The target was a bacterial SGNH hydrolase-type esterase domain-containing protein.

Target sequence: MSSRSNANTVIVGYGDSITLSMEQSAEKKWLTRLGRSLAEALPGRNFTMVNSGVGGETSREGLARIEPAVLAHQPDVVLVEFGGNDATHDPARHVPVTEFQANLETMRAAIVDRAKAEMALLVFPPVIDEWHCWSNEAFYKPYGGLDGCLEQYRQATREFARTHRLVLADIDRALREAGKKDGNGRYIKPDGVHLTDDGNQVVAETVHRALVETI

Starting minibinder sequence: MKKKIFLRDDDVELLQEILRWNPDGSYHRELFFRYDGKIYLYSYDVAPDDNGDDDEIDLDKAILIE

Predicted structure:
Amino acid sequence: MSSRSNANTVIVGYGDSITLSMEQSAEKKWLTRLGRSLAEALPGRNFTMVNSGVGGETSREGLARIEPAVLAHQPDVVLVEFGGNDATHDPARHVPVTEFQANLETMRAAIVDRAKAEMALLVFPPVIDEWHCWSNEAFYKPYGGLDGCLEQYRQATREFARTHRLVLADIDRALREAGKKDGNGRYIKPDGVHLTDDGNQVVAETVHRALVETI
Amino acid sequence: MKKKIFLRDDDVELLQEILRWNPDGSYHRELFFRYDGKIYLYSYDVAPDDNGDDDEIDLDKAILIE
């Protein structure tokens, strides 16, 4: 949290369907859970949680709306979650890893340099290829599946955060560890990509720890 | 005309959600959504121990913002 925070801190969730959490009730969305856990941990502070997730968006599409979706809210913290839909096999929408990296830099310049906000990166969560409708697409065969293809974007996200000394919430690692212990179906829906209520809880806890450790 | 719609209906497009948390764990939820070509704001308060999910939207209580 910023040392200049008053009683109200504005946090924007900026991402795709993982951030939107449309299939969850309000109380079960990870951004809602995060707001609750921060309010409990930091009494005397108010939090405004802005959900600016849009289902199906690539980083290119997300970047095109950064002004109204993010900057217009005058955020203190922006939680950036992209790098899933970028891997789409649709050649019109596909975003190569090098462009994804450039999009993250453009986002960082707007969020950190212009808006003076904290930028935190979420690593795109696991995908269960056997459950996902893209699992048979030839595009992903060189990677061993969609999840393997996404690993390029996950590593780009991790490296970007490290290089720029940004907050990182490695929800990919957290969800893989949880799924290994309790089964993937507890955390990932039958479509192989969207998160359950319990998956949202793992995300919220991981983001909470990442944010609290840097305030 | 009173109109019940549901946030997860196929013809409702959620544009933005804002939660304004209070220190006691209560919050105010603001939903900006598109329905029937129009943009609305629908908002309500959620108590600290409430399950919080109200998928139902009462359009008579929503504010048309275009």

All structures and outcomes were computed rather than measured, with each effect judged by comparing predicted interfaces.

## Step 1

Arg8→Gln, Glu17→Arg and Ile18→Val in the binder were expected to lower affinity sharply against the reference, the best design so far (here the starting one). No reliable pose emerged. Arg8 had hydrogen-bonded to the backbone of target Met22 and Gln24. On the binder's second strand, Glu17 had formed a salt bridge with target Lys29, and Ile18 had rested on target Val50. Reversing the charge beside Lys29 plausibly contributed.

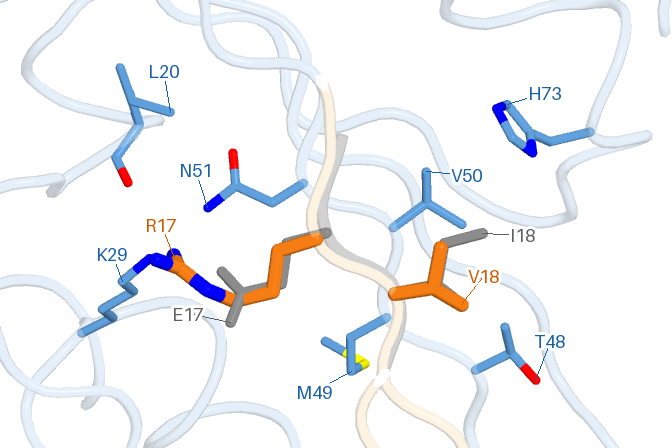
Glu17→Arg and Ile18→Val overlaid on the reference pose near target Lys29 and Val50, with old side chains gray, new ones orange and target residues blue. The close-ups each come from a single predicted structure, whose polar contacts are dashed; some don't hold up in repeat predictions, and the text doesn't count them.

## Step 2

The model suggested that Leu14→Phe, Leu19→Tyr and Asp53→Asn left affinity lower than before. Phe14 added target Leu20 to its Met22 contact, and Tyr19 hydrogen-bonded to target Thr32. However, Asn53 let go of target Ser25, and binder Trp21 stopped packing against target Phe47. Such losses may have outweighed the gains.

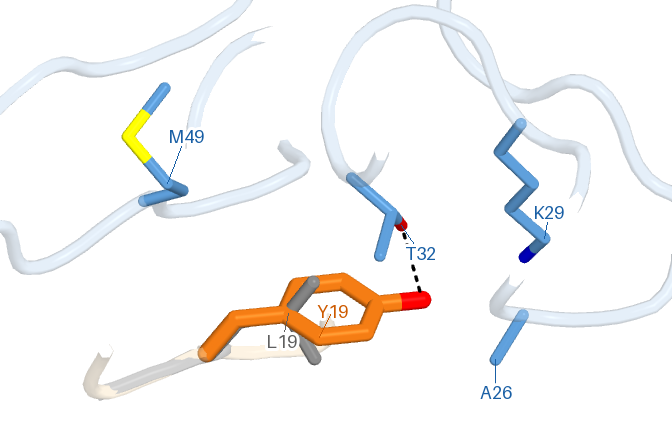
Leu19→Tyr beside target Ala26, Thr32 and Met49.

## Step 3

The Glu17→Arg, Ile18→Arg variant showed greatly reduced predicted binding and could not be placed reliably. Arginine probably suited neither site, bringing like charge toward target Lys29 and removing a hydrophobic partner from target Val50.

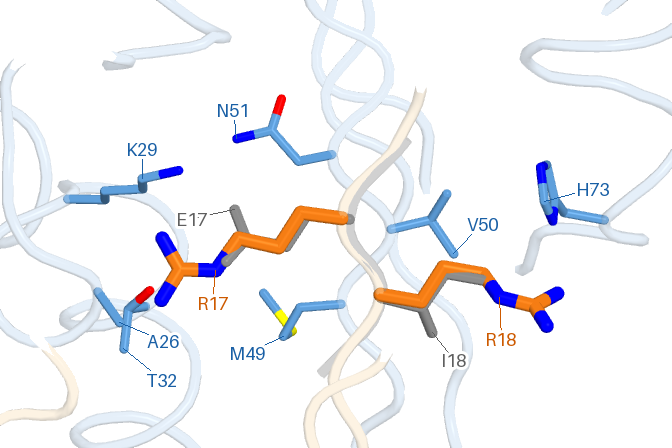
Glu17→Arg and Ile18→Arg overlaid on the reference pose near target Lys29 and Val50.

## Step 4

Glu17→His and Pro23→Phe were expected to lower affinity steeply, and the binder's placement became uncertain. Histidine lacked the negative charge for pairing with target Lys29, while losing the proline, which had touched target Asn46, may have loosened its loop.

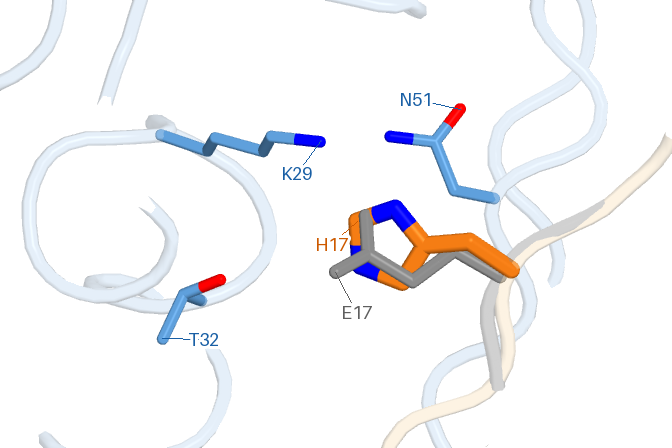
Glu17→His overlaid on the reference pose near target Lys29 and Asn51.

## Step 5

The model suggested that Leu19→Ile, Arg20→Tyr and Asp50→Glu left affinity far lower, with no dependable pose. Leu19 had touched target Thr32 and paired backbones with Met49. Arg20 had lain against target Thr48, and loop residue Asp50 had grazed target Glu27. Isoleucine, branching nearer the backbone, may have crowded the paired strands.

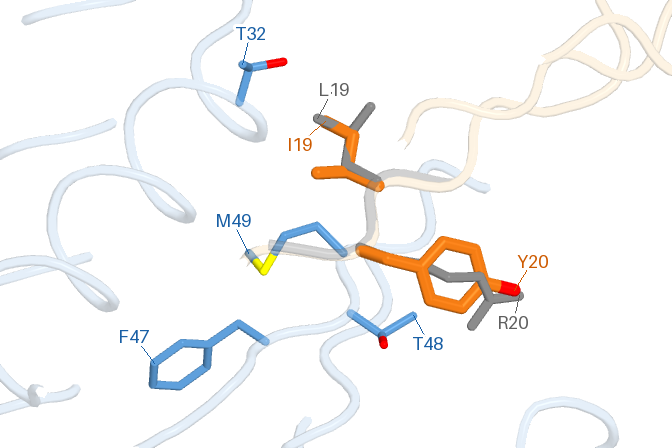
Leu19→Ile and Arg20→Tyr overlaid on the reference pose near target Thr32 and Thr48.

## Step 6

The Trp21→Phe, Asp50→Glu variant showed greatly improved predicted binding and became the reference. Like tryptophan, Phe21 nestled between the target's helix (Thr32, Gly35, Arg36) and strand (Phe47), keeping the backbone bond to Phe47, but it also reached target Met49. Glu50 still only brushed target Glu27, although binder Gly52 and Asp53 gained hydrogen bonds to target Glu27 and Ala26, respectively. The smaller ring perhaps fitted better, but neither replacement was tested alone.

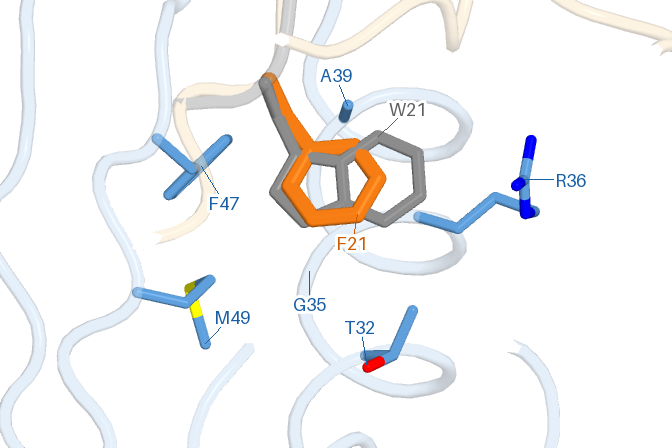
Trp21→Phe among target Thr32, Gly35, Arg36, Phe47 and Met49.

## Step 7

Leu14→Phe, Glu17→Leu and Pro48→Ile were expected to lower affinity substantially. Phe14 traded target Met22 for Leu20. Leu17 kept the backbone bond to target Asn51 and touched Lys29, but could form no salt bridge. Ile48 lost the hydrogen bond from proline's backbone to target Arg36. Nonpolar contact apparently did not compensate for these polar links.

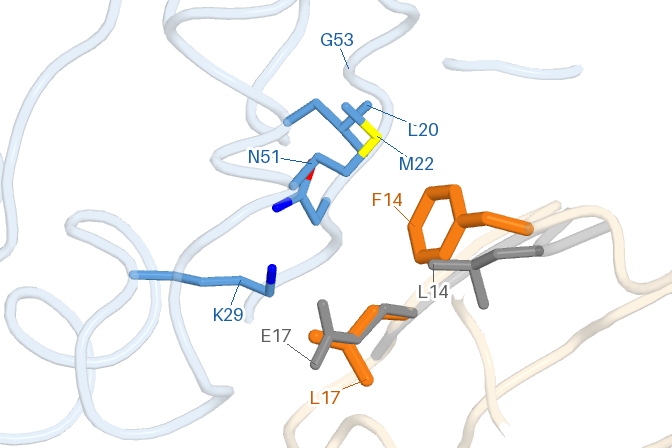
Glu17→Leu and Leu14→Phe near target Leu20, Met22 and Lys29.

## Step 8

The model suggested that Leu19→Ile, Arg20→Pro and Phe21→Trp left affinity much lower, without a trustworthy pose. Tryptophan had been accommodated in the starting design, so suspicion fell more on the others. Proline, with its constrained backbone and no amide hydrogen, could have distorted the strand paired with target Phe47 and Met49.

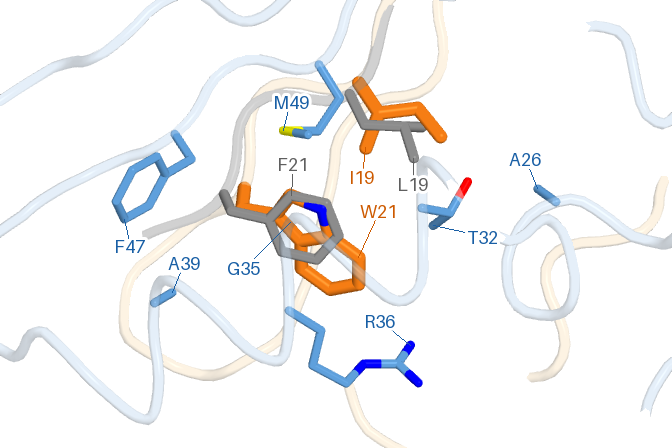
Phe21→Trp and Leu19→Ile near target Thr32, Phe47 and Met49.

## Step 9

The Leu7→Lys, Gly25→Ser, Asn51→Leu binder variant showed much weaker predicted binding. Position 7 still only grazed target Met22, Ser25 lost glycine's light contact with target Arg36, and Leu51 settled against target Ala26 and Glu27. Elsewhere, binder Leu14, Gln16 and Pro23 lost contacts. The local changes did not readily explain so large a drop.

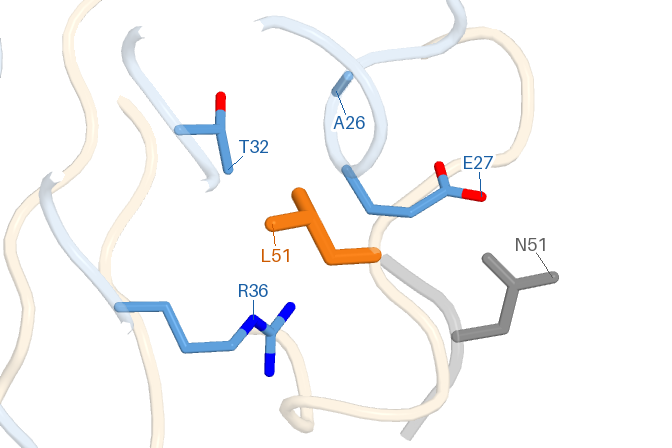
Asn51→Leu near target Ala26 and Glu27, with the old binder overlaid on the new pose.

## Step 10

Gln16→Arg, Phe21→Trp and Tyr27→Phe were expected to lower affinity greatly. Arg16 found other contacts but gave up glutamine's hydrogen bonds to target Asn51, Ser52 and His73. Trp21 lost target Met49 and the backbone bond to Phe47. On the third strand, Phe27 lacked the hydroxyl for bonding to target Glu27. Any of these losses could have mattered.

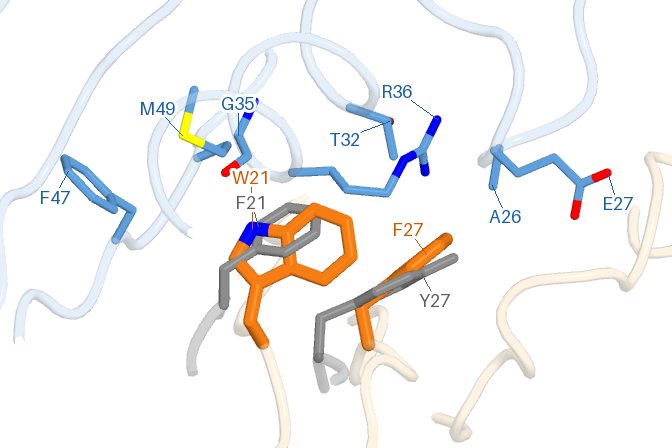
Phe21→Trp and Tyr27→Phe near target Glu27, Thr32 and Phe47.

## Step 11

The model suggested that Gln16→Trp, Leu19→Ile and Phe21→Arg left affinity far below that of the reference. No convincing pose was found. Tryptophan probably could not reproduce glutamine's hydrogen bonds, and arginine would have brought charge into the largely nonpolar niche beside target Phe47 and Met49.

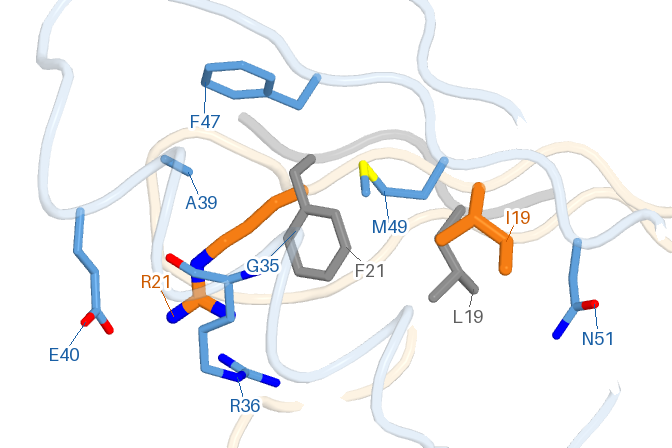
Phe21→Arg and Leu19→Ile overlaid on the reference pose near target Arg36, Phe47 and Met49.

## Step 12

The Ile18→Phe, Leu19→Phe variant showed sharply reduced predicted binding. Both rings kept their predecessors' contacts, with Phe18 adding target His73 and Phe19 adding target Ala26. Yet binder Phe21 no longer packed against target Phe47. As in step 2, an aromatic residue at 19 accompanied this loss, suggesting that extra bulk had nudged the strand.

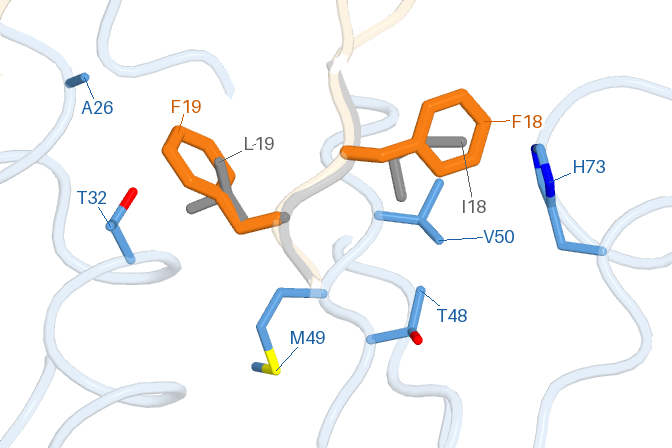
Ile18→Phe and Leu19→Phe near target Ala26, Thr32, Val50 and His73.

## Step 13

Ile18→Met, Arg20→Tyr and Phe21→Asn were expected to lower affinity severely. The binder adopted a different pose: Met18 spread toward target Leu31 and Thr32, Tyr20 met target Lys29 and Asn51 instead of Thr48, and Asn21 hydrogen-bonded to target His73. Removing the aromatic anchor may have freed the strand to move.

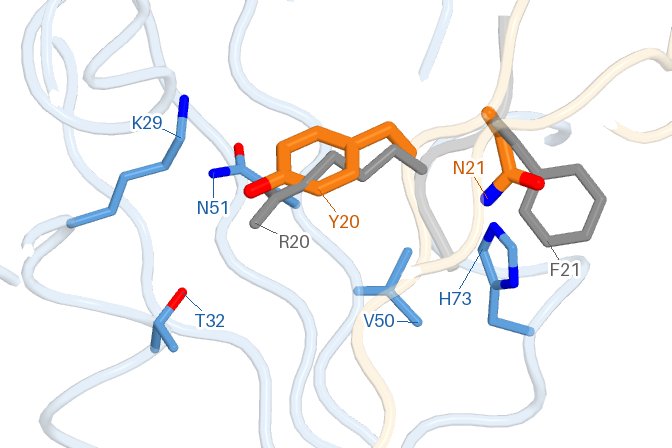
Phe21→Asn and Arg20→Tyr near target Lys29, Asn51 and His73, with the old binder overlaid on the new pose.

## Step 14

The model suggested that Lys2→Arg and Glu66→Gln left affinity about where it was. These positions near the binder's ends made no lasting target contact before or after, and the replacements were not kept.

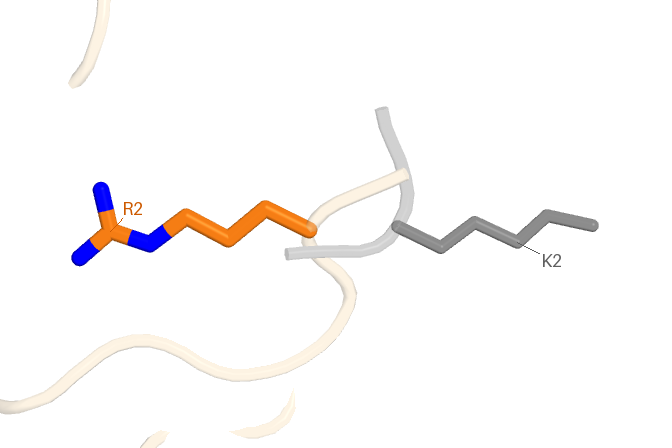
Lys2→Arg, with no target residue close enough to draw.

## Step 15

The Ile5→Val, Ala47→Gly, Asp54→Asn variant showed improved predicted binding and became the reference. Neither first-strand position 5 nor loop positions 47 and 54 steadily touched the target, before or after. Binder Arg8 gained a hydrogen bond to the backbone of target Glu23, but the contacts did not reveal how the replacements helped.

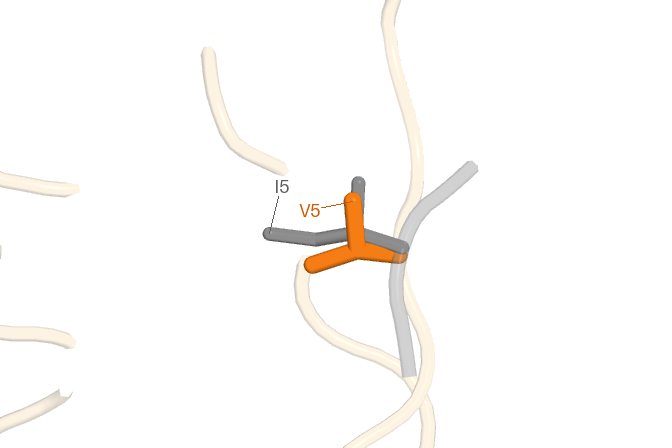
Ile5→Val, with no target residue close enough to draw.

## The resulting design

The best design came from step 15 and carried Ile5→Val, Trp21→Phe, Ala47→Gly, Asp50→Glu and Asp54→Asn. Its predicted binding was far better than at the start, with a confidently modelled interface.

Final sequence: MKKKVFLRDDDVELLQEILRFNPDGSYHRELFFRYDGKIYLYSYDVGPDENGDNDEIDLDKAILIE

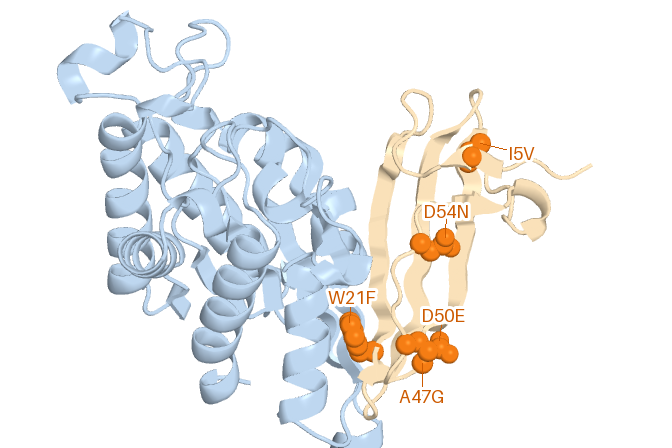
The final complex, with the target pale blue, the binder pale orange and side chains differing from the start as orange spheres.

The predictions favored a binder strand whose positions 17, 19 and 21 paired backbones with target Asn51, Met49 and Phe47. Along it, they preferred hydrogen-bonding glutamine at 16, negatively charged glutamate at 17 facing target Lys29, aliphatic isoleucine and leucine at 18 and 19, and a compact aromatic ring at 21. Binder Arg8, Tyr27 and Asp53 supplied polar contacts around this core.

They disfavored removing the negative charge at 17, placing isoleucine or aromatic rings at 19, introducing proline into the strand, and making 21 polar or charged. Because replacements always came in groups, each preference remained an inference.